Mutating a minibinder against a LacI family regulator

The target is a LacI family transcriptional regulator from Prevotellaceae.

Target sequence: MGDGAFPGEECAFDAVFGFTETAVLGAKSAIQKRGLRIPEDVALCCMSGTALATLVHPQLTVVEQPIEKMAQESCRLLLEHIADGYRRIEEIALRGETVIREST

Starting binder: MSADDLDRWRIVVRPSEDEPDVWLVTVRPAGVEDPEAGYTLRVDALRDPPAAIEAVDNGGTADEFMAAMRRALSN

Modelled complex:
């Protein structure tokens, strides 16, 4: 683990995951400044889909939020809790859509 | 973190501790451990239907989810 950390990013194995566009671009700069290649030495992934992902080199692999499904499931849970008087914390996990490009 | 978490989004639905008629819907990427990664929607349960009233996010990523929540709550 020799990667410089920025807010909004995490390192797992030979990969860096960033939440925001800015965090991912900062990580890209830091990796390349160290003479490392993306993806050959360090893979890079953005956790939000952006149009910018295709405007940079290497083009960024993204994991897109499944927005409509997230809203539908959140709404269902919320309305059930309100109607039934539940006060419990509920957690769900939804798979995003990975669009593989050049950075992984 | 496990490999199964790298492409997942976690959503937590919970009542607000400070405002009894407000619910919080928090979205976080499962593969990013930064505590500031993600966003939270506030939903007013006094409205009929309940209404998404505010989002707190890091960089505007909540706007699409807010719009989708408003549509879902209106159906």
């Amino acid at each position: 683990m020799g990667d410089g950390a920025f807010p909004g990013e995490e390192c797992a194995f030979d990969a860096v995951f960033g939440f925001t566009e800015t965090a991912v671009l900062g990580a890209k700069s830091a990796i390349q400044k160290r003479g490392l290649r993306i993806p050959e030495d360090v893979a890079l992934c953005c956790m939000s889909g952006t149009a910018l992902a295709t405007l940079v080199h290497p083009q960024l692999t993204v994991v897109e939020q499944p927005i409509e499904k997230m809203a539908q499931e959140s709404c269902r849970l919320l309305l059930e809790h309100i109607a039934d008087g539940y006060r419990r914390i509920e957690e769900i996990a939804l798979r995003g859509e990975t669009v593989i490009r050049e950075s992984t | 973190m496990s490999a199964d978490d790298l492409d997942r989004w976690r959503i937590v639905v919970r009542p607000s501790e400070d405002e009894p008629d407000v619910w919080l819907v928090t979205v976080r990427p499962a593969g990013v451990e930064d505590p500031e990664a993600g966003y939270t929607l506030r939903v007013d349960a006094l409205r009929d239907p309940p209404a998404a009233i505010e989002a707190v996010d890091n960089g505007g990523t909540a706007d699409e989810f807010m719009a989708a929540m408003r549509r879902a709550l209106s159906n």

Every structure and outcome here is computed rather than measured, with each effect judged by comparing predicted interfaces.

1. We begin with R8W and F65Y in the binder, a predicted loss against the starting design. In the first strand, W8 removes a positive charge from beside the target's R95 and lies along A93, L94 and R95. In the binder's helix, Y65 keeps target M70 and A71 and adds a hydrogen bond to S74. These plausible contacts do not explain the loss, and the starting design remains the current lead.

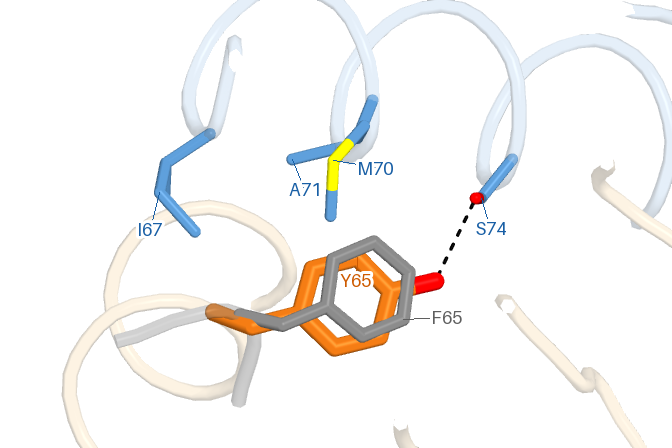
F65Y beside target I67, M70, A71 and S74, with the old side chain gray, the new one orange and target residues blue. Throughout, dashed lines are the polar contacts of just the one model drawn; the text counts only contacts that most of the models share.

2. The mutant with V27Y and D34E is predicted to bind far worse. V27, in the binder's second strand, rests on target M70. Tyrosine keeps that contact and hydrogen-bonds to target Q65, but binder Y39 loses its own hold on Q65, so the larger ring may be displacing a neighbor. Binder loop position 34 makes no lasting contact either way.

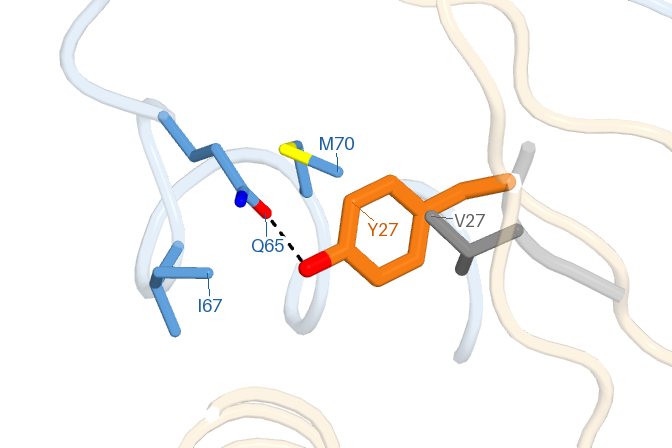
V27Y with target Q65, I67 and M70.

3. R8L with G60P brings a predicted gain and becomes the current lead. Binder L8 still lies against target R95, without the like charge that arginine put there, and binder D4 picks up a backbone hydrogen bond to R95. Binder P60 has no stable contact here, though proline may stiffen its loop. Either mutation could be responsible.

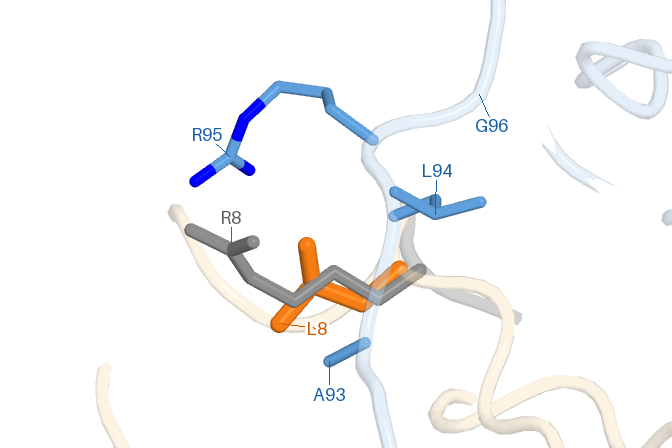
R8L alongside target A93, L94, R95 and G96.

4. Together, D7W, L8Q, V13F and V32Y are a predicted loss. In the binder's first strand, F13 reaches additional target residues, S74 and I92, while Q8 shifts from target R95 to L94. In the loops, W7 gives up the salt bridge to R95, and Y32 keeps target F17 but leaves G18 and M47. Binder D4 also lets go of R95, so abandoning that arginine may outweigh the new packing.

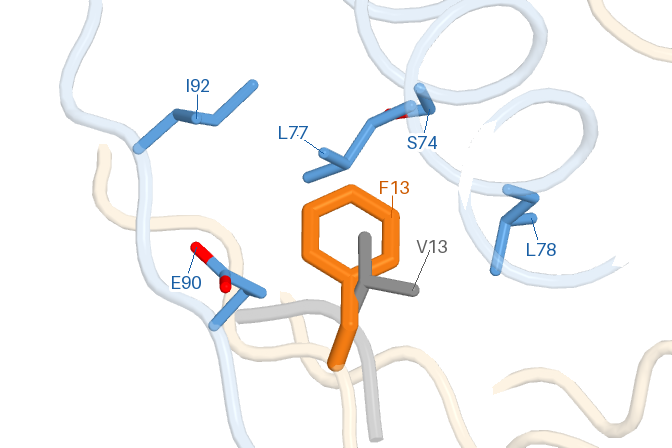
V13F among target S74, L77, L78, E90 and I92.

5. With A3L and V25T, the binder is predicted to bind worse. Its second-strand V25 sits against target L78, whereas threonine only grazes L78 and S74. A hydroxyl in place of a methyl probably suits this hydrophobic spot less well. Binder E64 also loses target I67, and loop position 3 has no regular partner before or after.

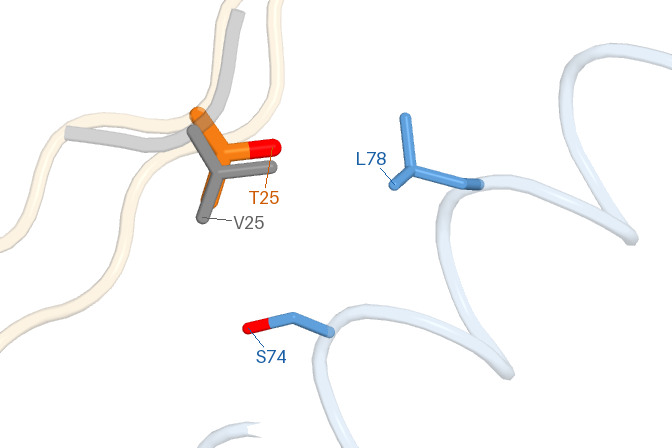
V25T near target S74 and L78.

6. Pairing L8V with G38A gives a predicted loss. Binder V8 still meets target R95, but the bond from binder D4 disappears. Loop residue A38 lacks glycine's faint contact with target F19, while binder W9 leaves F19, gaining V63 and G96, and binder P29 leaves target M47. The cost may lie in looser packing around F19 and M47.

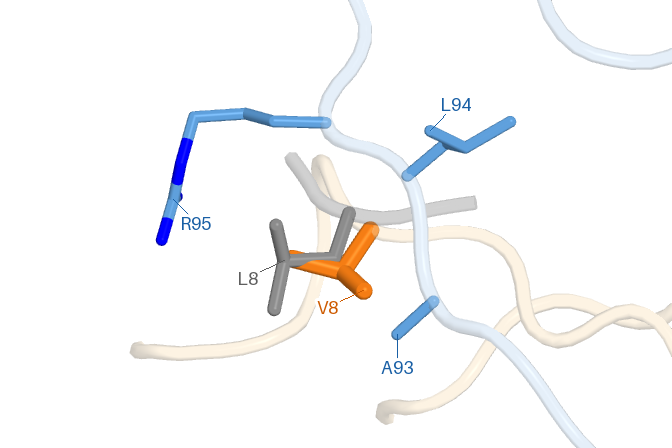
L8V next to target A93, L94 and R95.

7. Now take D4Y, L6F, Y39W and N58E: a large predicted loss. In the binder's third strand, Y39 touches target F19 and hydrogen-bonds to Q65; tryptophan lies on Q65 and M70 without that bond. In the binder's loops, Y4 loses the backbone bond to target R95, F6 adds target V63, and position 58 stays unengaged. The added bulk seems a poor trade for the hydrogen bonds.

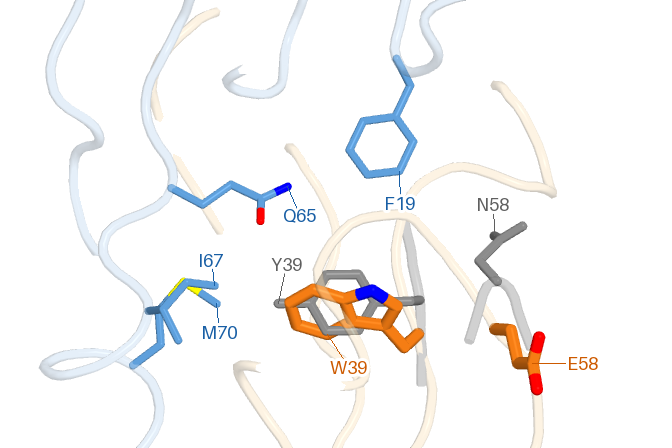
Y39W and N58E with target F19, Q65, I67 and M70.

8. A mutant carrying L6V, A37K, V43L and M69H is predicted to bind far worse. In the current lead, loop residues L6 and A37 cover target F17 and F19, strand residue V43 meets target L78, and helix residue M69 meets target A71, S74 and C75. The mutant cannot be placed reliably, so we have no new contacts to read. Bringing polar lysine and histidine to these largely nonpolar patches is one possible cause.

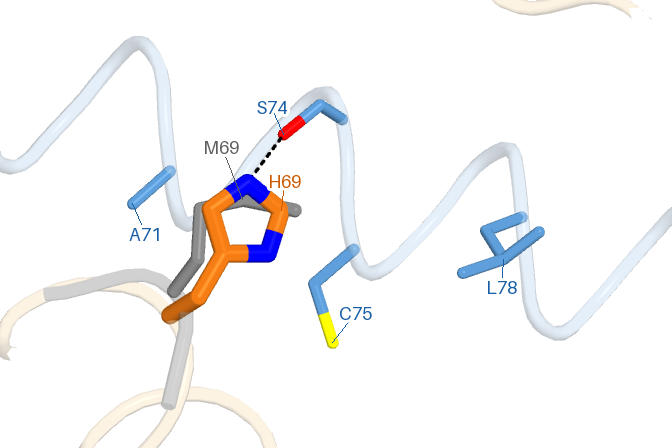
M69H with target A71, S74, C75 and L78.

9. For L6M and W23L, the result is a predicted loss. Binder M6 retains the contact with target F17. W23, in the binder's second strand, spans L78, H81 and I82 on the target's helix, and the smaller leucine no longer reaches I82. That suggests a broad ring is useful here, although the two mutations are not separated.

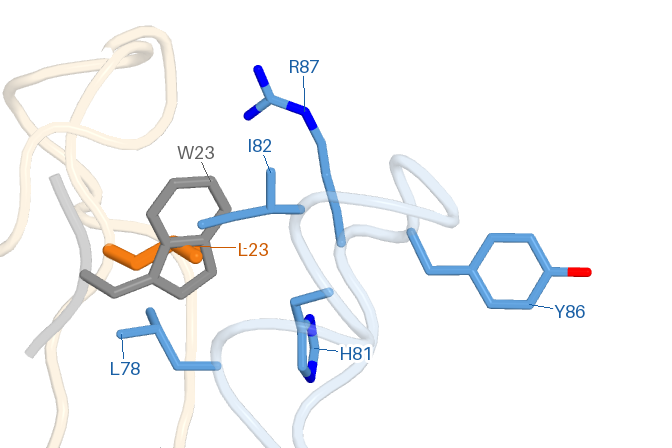
W23L beside target L78, H81, I82, Y86 and R87.

10. D7T and A37T, both in binder loops, produce a predicted loss. T7 keeps the backbone bond to target G96 but offers R95 a hydrogen bond in place of a salt bridge, plausibly a weaker match for a positive charge. T37 stays on target F19, while binder V32 slips off target F17 and M47.

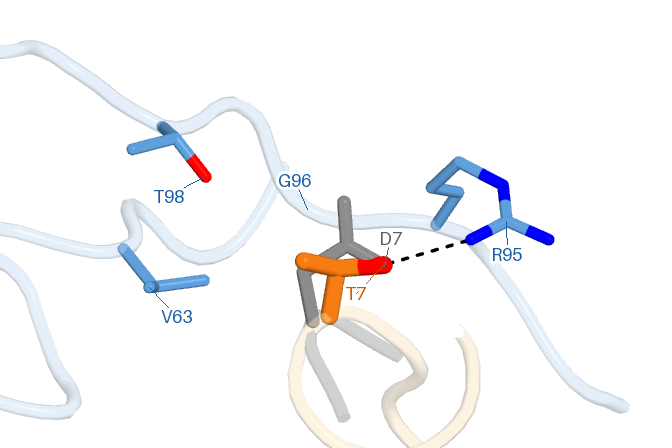
D7T with target V63, R95, G96 and T98.

11. The combination of W9F, I11V, L41V and T61G is predicted to bind better, and all four pass into the current lead. In the binder's first strand, F9 leaves target F19 and loses tryptophan's hydrogen bond to the E64 backbone, but keeps M47, Q65 and P66 and adds packing with V63, E64, M70 and G96. The smaller ring may simply seat better. Binder V11 preserves isoleucine's contacts, and third-strand position 41 has no steady ones. Binder G61 gives up target F19 as neighboring P60 settles onto F19 and T20. We cannot credit any one mutation.

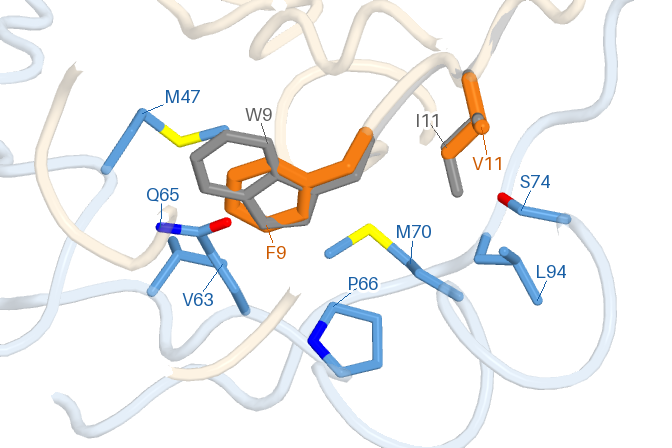
W9F and I11V among target M47, V63, Q65, P66, M70, S74 and L94.

12. G31A and A72I yield a predicted gain, and this mutant takes over as the current lead. Binder loop residue G31 only brushes target F17 and M47, whereas alanine's methyl rests on both. In the binder's helix, I72 extends alanine's contact with target C75 to A71 and Q72. Binder V25 also engages target L78. Both mutations appear to fill spare room with nonpolar surface, though their shares are unknown.

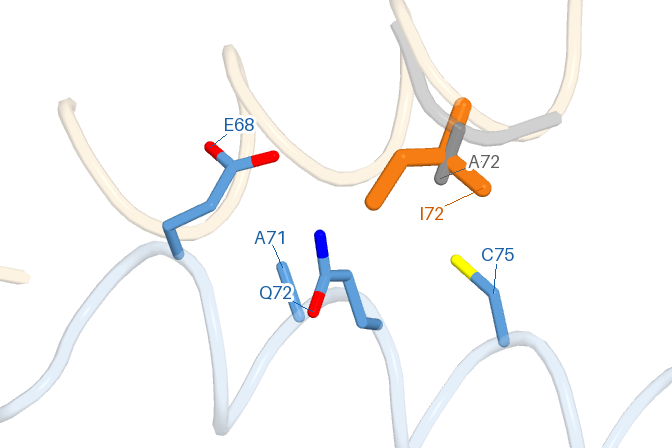
A72I facing target E68, A71, Q72 and C75.

13. V12R with P15Y leaves predicted binding essentially unchanged. Along the binder's first strand, R12 forms a salt bridge with target E91, but R10 loses its own. Likewise, Y15 hydrogen-bonds to target R87 while binder S16 and P20 lose their backbone bonds to it. The exchanges seem to cancel, and the current lead stays.

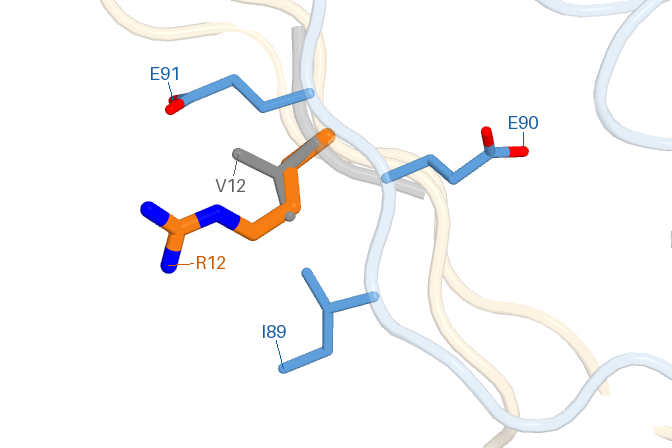
V12R near target I89, E90 and E91.

14. With the loop mutations P20Q and A31Y, the binder is predicted to bind worse. Q20 keeps the backbone bond to target R87, and Y31 still touches target F17 and M47. However, binder V32 loses target G18 and M47, which suggests that tyrosine crowds its neighbor. Binder R10 also loses its packing against target E91.

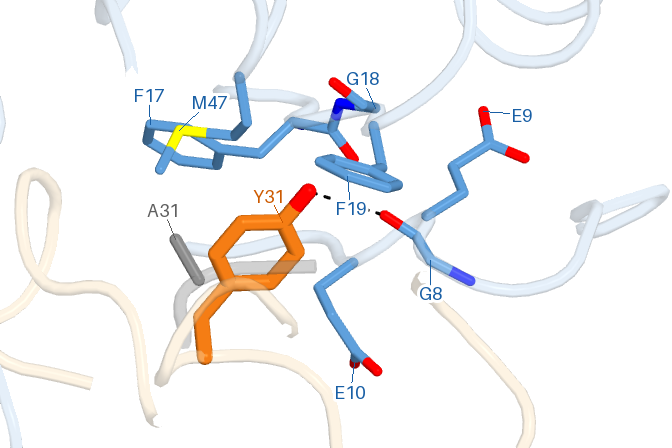
A31Y with target G8, E9, E10, F17, G18, F19 and M47.

15. A31S and P60R add up to a predicted loss. Binder S31 keeps target F17 but loses M47, perhaps because a hydroxyl suits that nonpolar patch poorly. Binder R60 trades contact with target T20 for a salt bridge to E21, and its loop loses proline's rigidity. A new charge pair does not guarantee a better prediction.

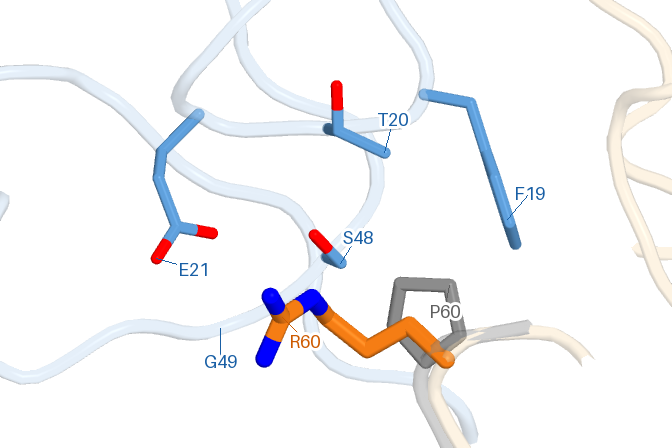
P60R beside target F19, T20, E21, S48 and G49.

16. Combining R10Y, V11H, P60H and I72N gives a large predicted loss. Binder Y10 loses the salt bridge to target E91. H11 turns to target S74, giving up packing with M70 and I92 and the backbone pairing with I92. Binder H60 and N72 find hydrogen bonds to target G49 and E68, but the whole binder now sits differently. Disrupted strand pairing is a likely contributor.

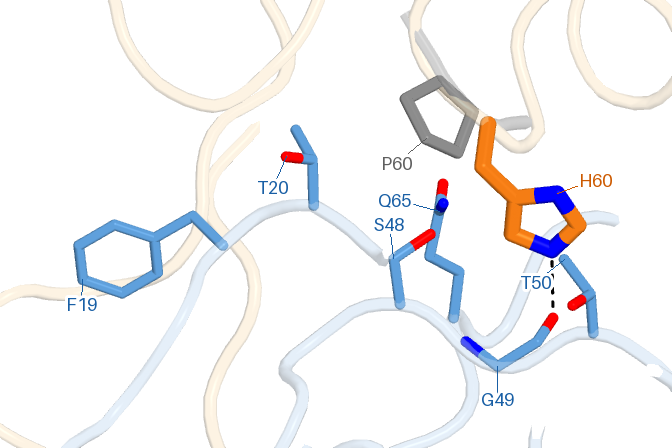
P60H with target F19, T20, S48, G49, T50 and Q65.

17. The V11G and P20I mutant is predicted to bind far worse. In the current lead, V11 lies against target M70 and I92 and pairs with the I92 backbone, while P20 makes a backbone bond to target R87. No trustworthy arrangement emerges for the mutant. Glycine removes the side chain and favors strands less than valine, which could undo the pairing, though losing the loop proline may matter too.

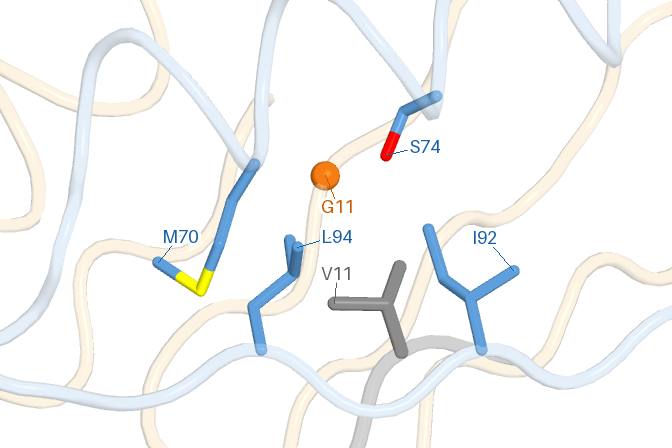
V11G, overlaid on the current lead's pose, with target M70, S74, I92 and L94.

18. R10I, V12A, G38N and F65Y come out as a large predicted loss. Binder I10 cannot form the salt bridge to target E91, A12 scarcely reaches E91, and N38 loses glycine's light touch on target F19. Binder F9 also leaves target M47 and E64, and V11 leaves target M70, so the first strand's grip seems to loosen. New links from binder Y65 to target S74 and binder R28 to target E91 do not compensate.

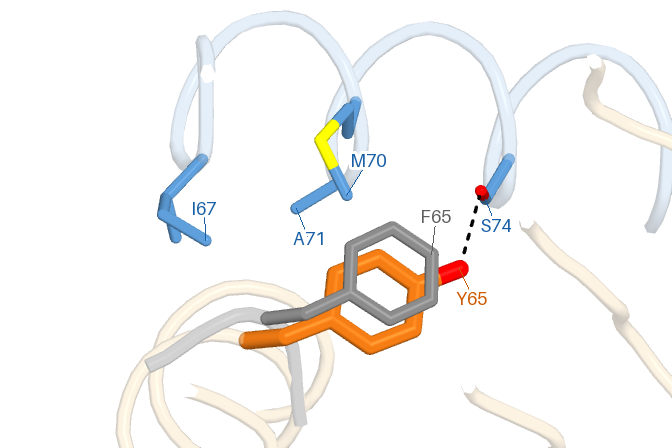
F65Y against target I67, M70, A71 and S74.

The best design overall is mutant 12, which carries R8L, W9F, I11V, G31A, L41V, G60P, T61G and A72I. It is predicted to bind far better than the starting design, and its interface is modelled with confidence.

Final binder: MSADDLDLFRVVVRPSEDEPDVWLVTVRPAAVEDPEAGYTVRVDALRDPPAAIEAVDNGPGADEFMAAMRRILSN

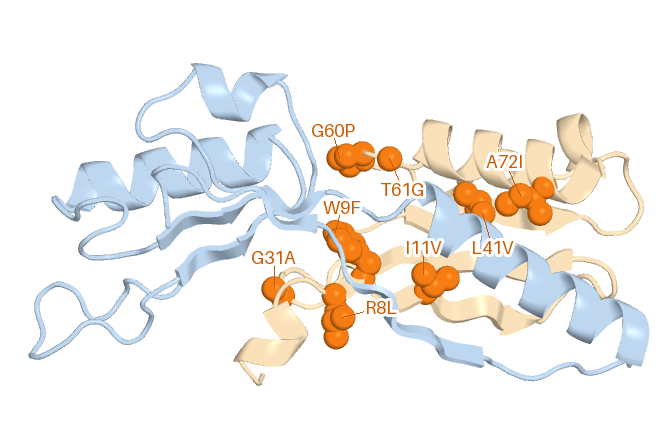
The whole final complex, with the target pale blue, the binder pale orange and side chains that differ from the start as orange spheres.

So what does this target want? Mutations always come in groups here, so preferences at single positions are inferences. The predictions favor a binder strand and its preceding loop pairing backbone to backbone with target E90, I92, L94 and G96. Along that stretch they favor acidic D7 and nonpolar L8 beside target R95, a compact aromatic at 9, basic R10 opposite target E91, and small branched hydrophobic residues at 11 and 13.

Around that strand, the predictions favor closely fitted nonpolar side chains. The target's helix, from M70 to I82, takes the binder's broad W23, valines at 25, 27 and 43, and F65, M69, I72 and L73. The target patch of F17, F19 and M47 takes binder L6, P29, A31, V32, A37 and P60, with binder Y39 hydrogen-bonding to target Q65 nearby.

The predictions disfavor mutants that put glycine or histidine at binder position 11, polar groups at 25 or 31, or tyrosine at 27, 31 or 65, and those that give up the salt bridge from D7. Above all, they favor keeping the existing contacts intact, since a new hydrogen bond or salt bridge seems to offer little when it displaces a neighbor.